Side-chain changes in a minibinder against the probable cat1 operon transcriptional activator

The target is the probable cat1 operon transcriptional activator of Acinetobacter lwoffii. Its binding site combines a helical stretch of charged, polar and aliphatic side chains with part of a strand and several loops.

Target sequence: MDLRQFRYFVAVARERNFTRAARQLNIAQPPLSRQIQLLEEEVGVPLLIRNSRPVQLTDAGRLFFEQAIQVLGRVEQMQAATRRVGLHQRSVLSIGFVASTLYGVLPTLMRKLRQHAPELDIQMVELMSVQQIQAINEGRIDIGFGRVHHSDPNVSSIVLHEERLAVALPMESPMARESTPLPVHQLAGEKLIVYPKEPRPGFADQVLNILDRHDVQPGQVMEVREIQTALGLVAAEFGVCVIPASARQMRHDVHYRLIDGDRATSPVIVSHRANDSSKYISLTKQLIREMYAEHPAWLDTHN

Starting minibinder, 67 residues: MLELIDEIVSRHDLDKIKEGEYVELEEFEEDGNEYIVVANRMDGKFWVSLHVRDEEGNLQYFRKTYN

Modelled complex:
């Protein structure tokens, strides 16, 4: 069993079609099908349901697909790391993040990392929370900062804190006449803008679930792709938008109020490969602990 | 639409969802509408939502709680 067979199987599983997978791989279909058959023979069980249209995975095939992606990702990591050593290049730490974490933990962390490890090349990759889990497994990022928990046995995740939510309001809204926390039930019937539209689950689902747990039914719900679009539409008076409290500085032409309600919060979650013993992961985790012990202003949202 | 949520939930093992976790159960299209079903576990309960987008982009939101 070899890496070519893994790549072939992964391509067929993604395309759900042998002809499209062969085209993607720049090979003919007969050798593709033969290599997958040989893989199945060596594993000892079928991985595909070949008579299905579209092509479907067996239960064993789904497990193999998930494991094959991880193996291929680690091979790419090994090749990149070997090349960096051979070329005498800098060590790299790739950090995945959702945009709202740039208003909290990340800027300070990145400054401290640069101070403590000036040789380190920090690469930032904007990824939605669920995309970070796949990116960790594939080796595209080393550590991720997200908000939506999605379990993976090969990924270690820690909730750093629960961040209060705020509502962004048009300046002319009656609710914008006050700056005190807004009782969550006052969002009942409001035109609600949520983000991201995709991928799901995402921050939009957290917001809607919080309203649901408080028996709050919004009015019309509008989905947009990202927080900047949502806040622009609030400024244009299309509705209101729930955001993490740390993001309250993104626009000056909207009004912000913290939301008052039981666990009306969104976590900040750090994730990395479960068995990653890199000194840079250890340093990052140490710096995070030190930063939180200092009680930074973006952490304290009780006012 | 609550009966559709029941049908979809019946073919998934909600007990695999960990506390605080959000999981997409299903996503499909039917008669020009997009359907997305998301589940969350909180306080030992399962909060399931069905999101229905029509061809015009209007969103309807349905929910049901399970123990």
């Amino acid at each position: 069993m070899d890496l070519r067979q893994f790549r072939y199987f992964v391509a067929v599983a993604r395309e759900r079609n042998f002809t499209r997978a062969a085209r993607q791989l720049n090979i003919a279909q007969p050798p593709l099908s033969r290599q997958i058959q040989l893989l199945e023979e060596e594993v000892g069980v079928p991985l595909l349901i070949r008579n299905s249209r579209p092509v479907q995975l067996t239960d064993a095939g789904r497990l193999f697909f998930e494991q094959a992606i991880q193996v291929l990702g680690r091979v790419e990591q090994m090749q990149a790391a070997t090349r960096r050593v051979g070329l005498h290049q800098r060590s790299v730490l790739s950090i995945g993040f959702v945009a709202s974490t740039l208003y909290g933990v990340l800027p300070t962390l990145m400054r401290k990392l640069r101070q403590h490890a000036p040789e380190l090349d920090i690469q930032m990759v904007e990824l939605m929370s669920v995309q970070q889990i796949q990116a960790i497994n594939e080796g595209r990022i080393d550590i991720g900062f997200g908000r939506v928990h999605h379990s993976d046995p090969n990924v270690s995740s820690i909730v750093l804190h629960e961040e209060r939510l705020a509502v962004a309001l048009p300046m002319e809204s009656p609710m914008a006449r006050e700056s005190t926390p807004l009782p969550v039930h006052q969002l009942a019937g409001e035109k609600l803008i949520v983000y991201p539209k995709e991928p799901r689950p995402g921050f939009a689902d957290q917001v809607l679930n919080i309203l649901d747990r408080h028996d709050v039914q919004p009015g019309q719900v509008m989905e947009v792709r990202e927080i900047q679009t949502a806040l622009g539409l609030v400024a244009a008076e299309f509705g209101v938008c729930v955001i993490p409290a740390s993001a309250r500085q993104m626009r000056h032409d909207v009004h912000y109020r913290l939301i008052d309600g039981d666990r009306a919060t969104s976590p900040v979650i750090v994730s990395h490969r479960a068995n990653d013993s890199s000194k840079y992961i250890s340093l990052t985790k140490q710096l995070i602990r030190e930063m939180y012990a200092e009680h930074p202003a973006w952490l304290d949202t009780h006012n | 639409m609550l009966e559709l949520i029941d049908e979809i939930v019946s073919r998934h093992d909600l007990d695999k969802i960990k506390e605080g976790e959000y999981v997409e159960l299903e996503e499909f299209e039917e008669d020009g509408n997009e359907y997305i079903v998301v589940a969350n576990r909180m306080d030992g309960k399962f909060w399931v939502s069905l999101h229905v987008r029509d061809e015009e982009g209007n969103l309807q939101y349905f929910r049901k709680t399970y123990n």

All complexes described here are computational models, and the outcomes drawn from them are predictions, not measurements. Residues numbered up to 67 below belong to the binder, and those from 148 upward belong to the target.

The starting binder meets the site mainly through four strands. Strand 1 lies against the target loop from V148 to S151, strand 2 reaches R200 and the helix from D205 to R213, and strands 3 and 4 extend across that helix to K197, V221 and E223. Each variant is built on the running best and compared with it.

The change E21->S is predicted to destabilize the complex severely. In the starting design, this strand 1 glutamate rests against target H149, H150 and S151 and hydrogen bonds to S151. The variant cannot be placed reliably on the target, so its contacts are unknown, but serine may be too short to cover this loop. E21 stays.

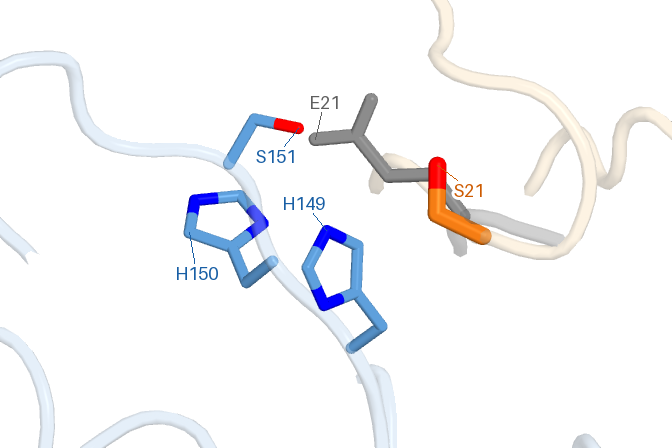
E21->S laid onto the earlier pose, with the old side chain in gray, the new one in orange, and target H149, H150 and S151 in blue. In every panel, a dashed line is a polar contact in that particular model; the text counts only contacts that most of the models share.

With R53->Y, predicted affinity decreases sharply. On strand 3, R53 forms a salt bridge with target E223 and a hydrogen bond to the backbone of K197, despite the positive charges of K197 and R200 nearby. The tyrosine variant yields no dependable binding geometry. A neutral, rigid ring probably cannot replace the charge and reach of arginine, and R53 is retained.

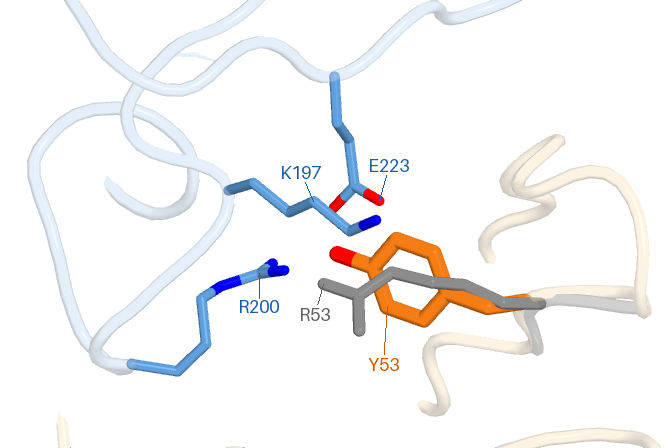
R53->Y laid onto the earlier pose, beside target K197, R200 and E223.

The modelled interface improves with V38->I. Valine at this strand 2 position contacts target D205, while isoleucine keeps that contact and also reaches P201. The extra carbon plausibly fills a small space beside the proline ring while preserving the branched shape that suits a strand. This variant becomes the running best.

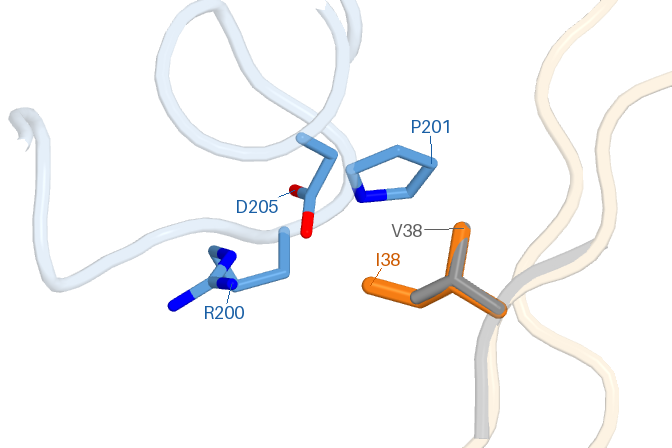
V38->I with target R200, P201 and D205.

Y61->R is expected to enhance affinity. Both side chains lie against target L208 from strand 4, but arginine adds a salt bridge to D212. Its aliphatic stem suits the leucine and its charged tip suits the aspartate, a combination that appears to outweigh the loss of hydrogen bonds from binder Y22 to N209 and from binder H51 to R200. R61 is carried forward with I38.

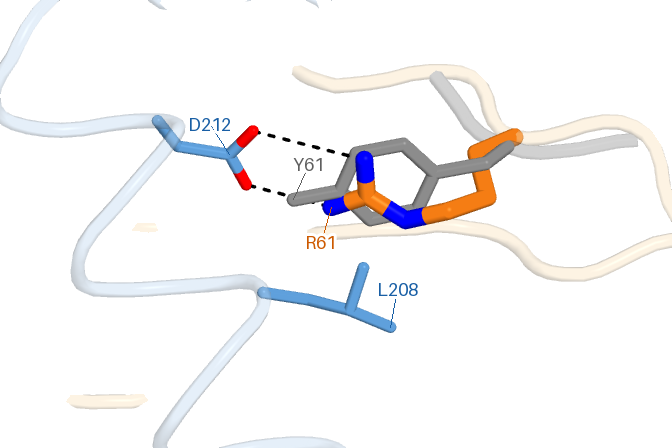
Y61->R with target L208 and D212.

Predicted affinity is essentially unchanged by E21->Y. Like glutamate, tyrosine covers target H149, H150 and S151, although it hydrogen bonds to H149 instead of the S151 backbone, and binder K18 loses its contact with S151. A negative charge therefore seems unnecessary at position 21. The running best keeps E21.

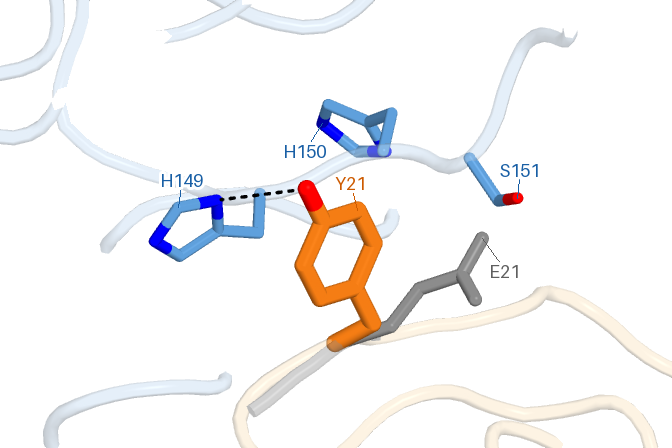
E21->Y with target H149, H150 and S151.

When R61->T and R63->M are made together, the modelled interface deteriorates greatly. In the running best, both arginines form salt bridges with target D212, while R61 also touches L208 and R63 pairs with D215. No trustworthy placement emerges for the variant. Removing the positive charge opposite this acidic patch is a likely cause, though the loss cannot be apportioned between the changes. Neither is kept.

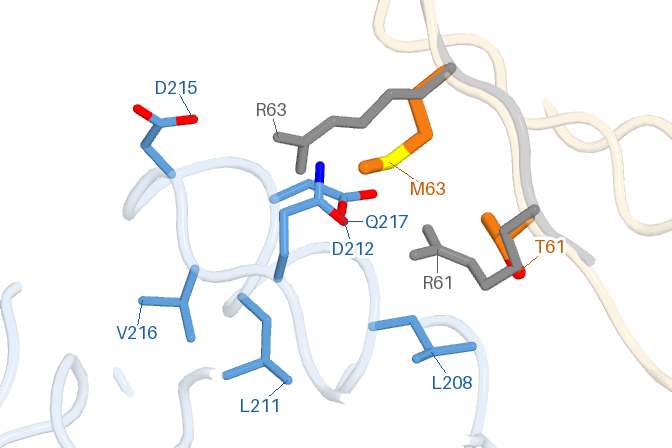
R61->T and R63->M laid onto the earlier pose, near target residues including L208, D212 and D215.

E21->H leaves predicted affinity about where it was. Histidine contacts and hydrogen bonds to target H149 and S151 but gives up the packing against H150, and binder K18 again loses touch with S151. Alongside the serine and tyrosine results, this suggests that position 21 needs a polar group on a side chain large enough to span the loop. The change is not adopted.

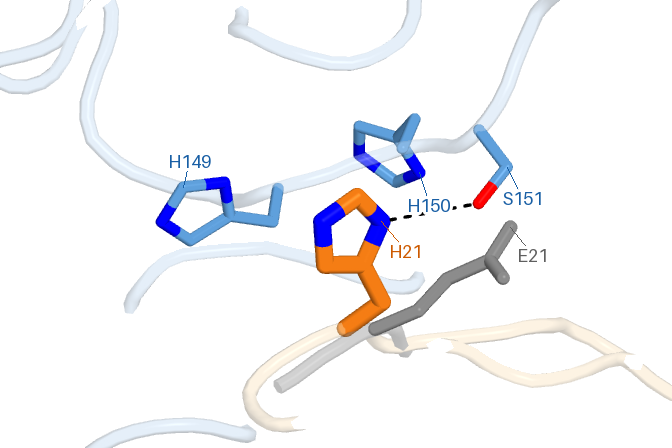
E21->H with target H149, H150 and S151.

The pair E24->K and M42->F is predicted to stabilize the complex. On strand 2, phenylalanine preserves the contact of methionine with target R213 and adds R263, perhaps because a flat ring fits well against arginine side chains. Position 24, on strand 1, only grazes R200 and P201 as either glutamate or lysine. The visible gain is at position 42, but the charge reversal could also matter, so neither change can be credited alone. Both enter the running best.

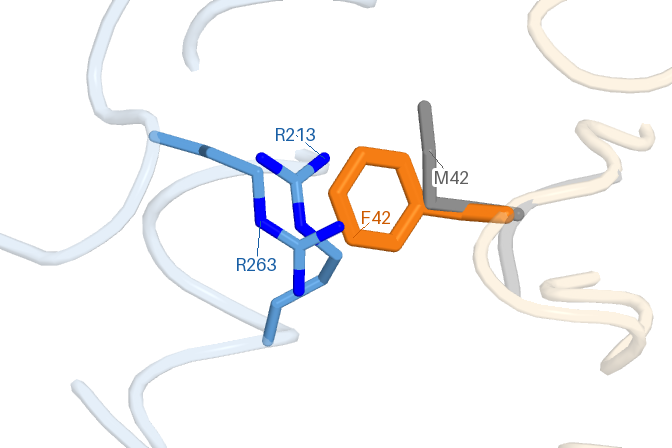
M42->F with target R213 and R263.

Combining K18->T with H51->Q has no appreciable effect on predicted affinity. Glutamine on strand 3 hydrogen bonds to target R200 and D205, which histidine scarcely reaches, while threonine in the binder loop largely gives up the contact with S151. Binder R53 also loses its hydrogen bond to the K197 backbone and a salt bridge with E198, and now sits near the like charge of K197. These gains and losses may cancel, and both changes are set aside.

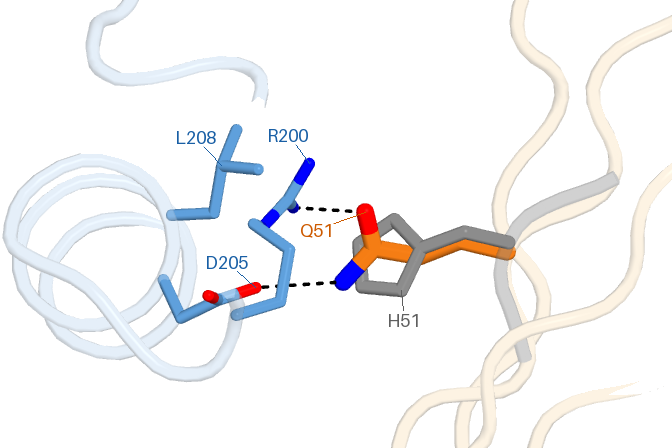
H51->Q with target R200, D205 and L208.

The modelled interface holds steady with K18->E. Glutamate maintains the contact with target S151 and adds a hydrogen bond to H149, while binder E21 gains one to H150. The added bonds bring no evident benefit, possibly because water competes for these polar groups. K18 remains.

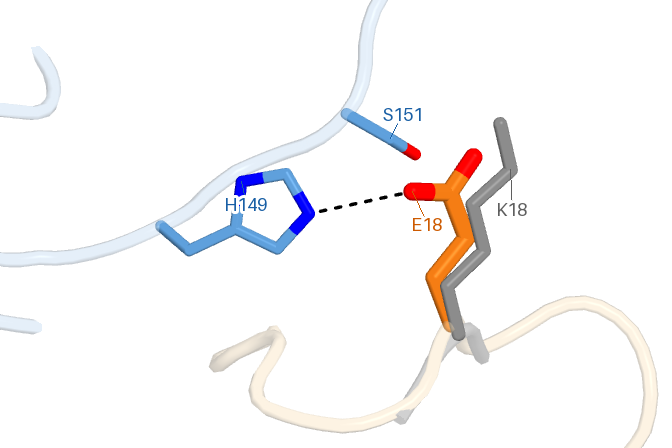
K18->E with target H149 and S151.

R61->N together with R63->Y is expected to reduce affinity drastically. The changes remove both arginines that pair with target D212, and the variant's position on the target is too uncertain to assign new contacts. As with threonine and methionine, neutral side chains appear to be poor substitutes here, although their separate effects are unresolved. The arginines are retained.

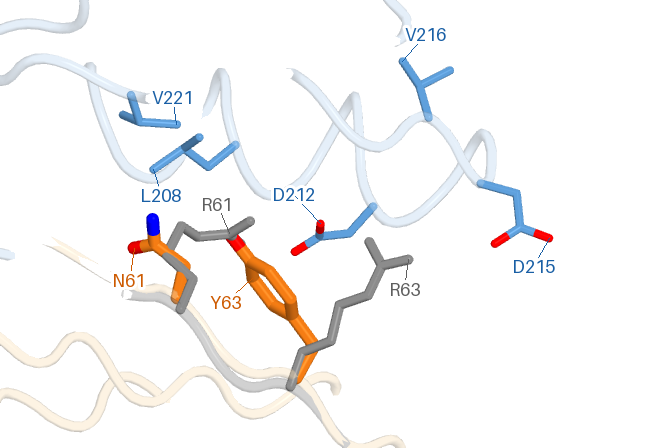
R61->N and R63->Y laid onto the earlier pose, near target L208, D212, D215, V216 and V221.

On its own, R61->E causes a large decrease in predicted affinity. Glutamate still lies against target L208, but the salt bridge to D212 is gone, and an acid near that aspartate is probably repelled. Tyrosine, arginine and glutamate all touch L208, so charge is the likeliest explanation for their different outcomes. R61 stays.

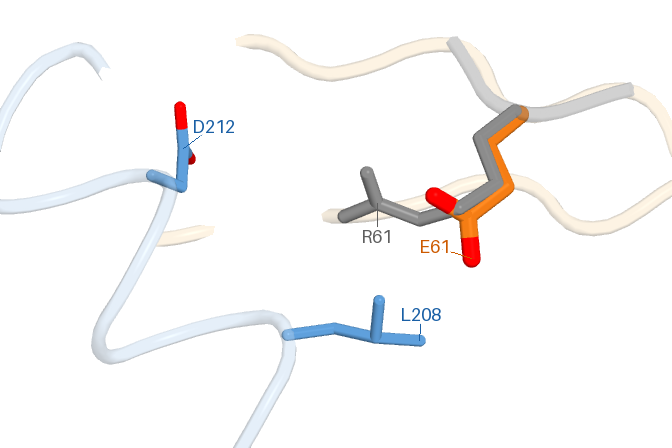
R61->E with target L208 and D212.

I38->Y is predicted to destabilize the complex strongly. Tyrosine contacts target R200 and P201, whereas isoleucine contacts P201 and D205. Elsewhere, binder Y22 loses its backbone hydrogen bonds with H149 and H150, and binder R53 loses its bond to the K197 backbone. The ring seems too bulky for a space that accepts valine and favors isoleucine, and it may push neighboring strands off their partners. I38 is kept.

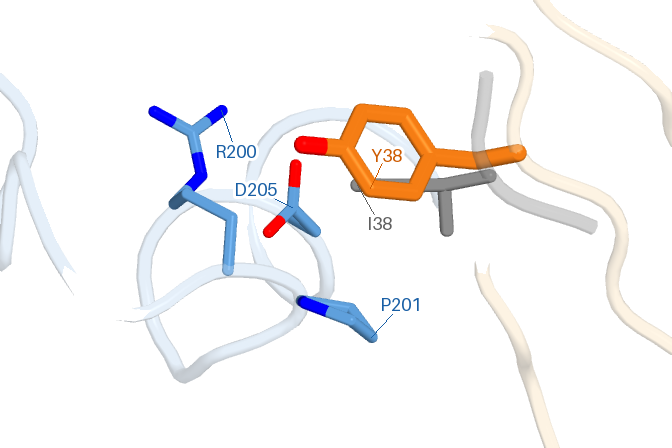
I38->Y with target R200, P201 and D205.

With F42->D, predicted affinity is about the same. Aspartate still touches target R213, forms salt bridges with R213 and R263, and hydrogen bonds to N209. Binder I38 gains a contact with R200, while binder D43 loses its own salt bridge to R263. The target arginines apparently accept either an aromatic face or a complementary charge, and the running best retains F42.

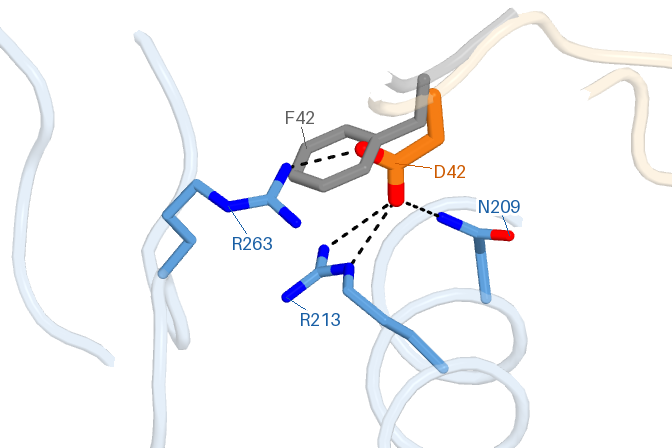
F42->D with target N209, R213 and R263.

The modelled interface deteriorates with K24->F. Lysine and phenylalanine both make only marginal contact with target R200 and P201, so the contacts do not explain this result. The change is discarded.

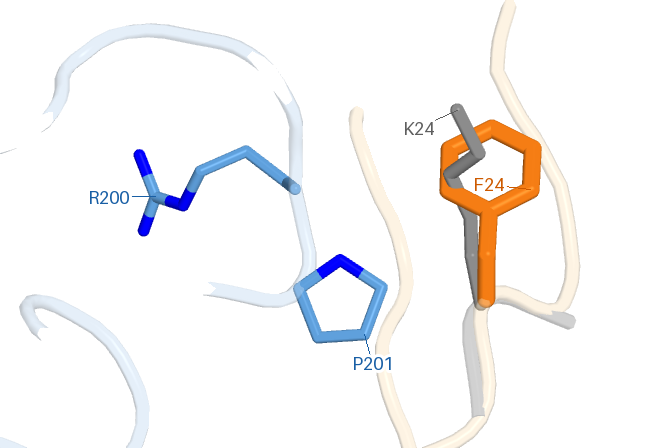
K24->F with target R200 and P201.

Y22->F is expected to leave affinity much as it is. Phenylalanine sits against the same target residues as tyrosine, namely V148, P201, D205, Q206 and N209. It keeps the backbone pairing with H149, though the backbone hydrogen bond to H150 is lost. The ring thus appears to matter more than its hydroxyl group. Y22 remains in place.

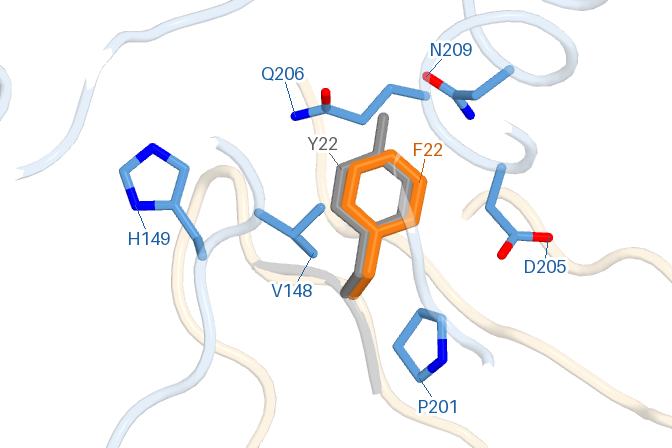
Y22->F with target V148, H149, P201, D205, Q206 and N209.

The best design overall carries E24->K, V38->I, M42->F and Y61->R. Its interface is modelled with confidence, and its predicted affinity is far higher than that of the starting design.

Its sequence is: MLELIDEIVSRHDLDKIKEGEYVKLEEFEEDGNEYIVIANRFDGKFWVSLHVRDEEGNLQRFRKTYN

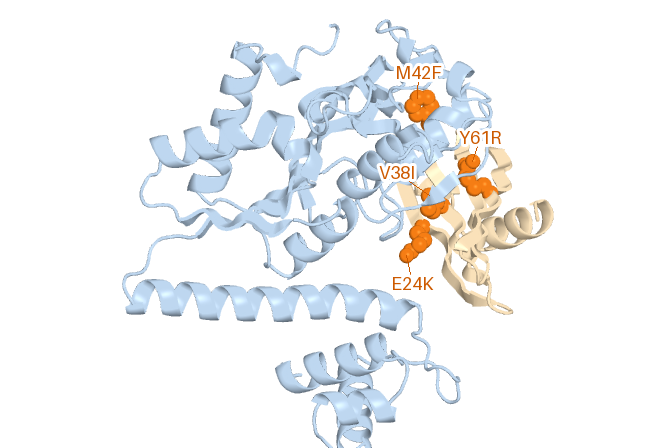
The whole final complex, with the target in pale blue, the binder in pale orange, and the side chains that differ from the start as orange spheres.

Against this target, the predictions favor a binder that meets the acidic residues with long, positively charged side chains. R61 and R63 pair with target D212, with R61 also covering L208, and R53 links E198, E223 and the K197 backbone. They also favor a medium-sized, branched hydrophobic residue at binder position 38, fitted against P201 and D205. On strand 1, they support an aromatic ring at position 22 and a sizeable hydrogen-bonding residue at position 21, where glutamate, tyrosine and histidine perform alike. Position 42 can meet R213 and R263 with either phenylalanine or aspartate. Binder W47 and L59 also contribute packing, but no variant tests them.

The predictions disfavor an acid at position 61, neutral replacements of both strand 4 arginines, tyrosine at 38 or 53, serine at 21 and phenylalanine at 24. Extra hydrogen bonds from positions 18 and 51 bring no net gain in the variants examined, so the models favor matching charge and side-chain size over simply adding polar contacts.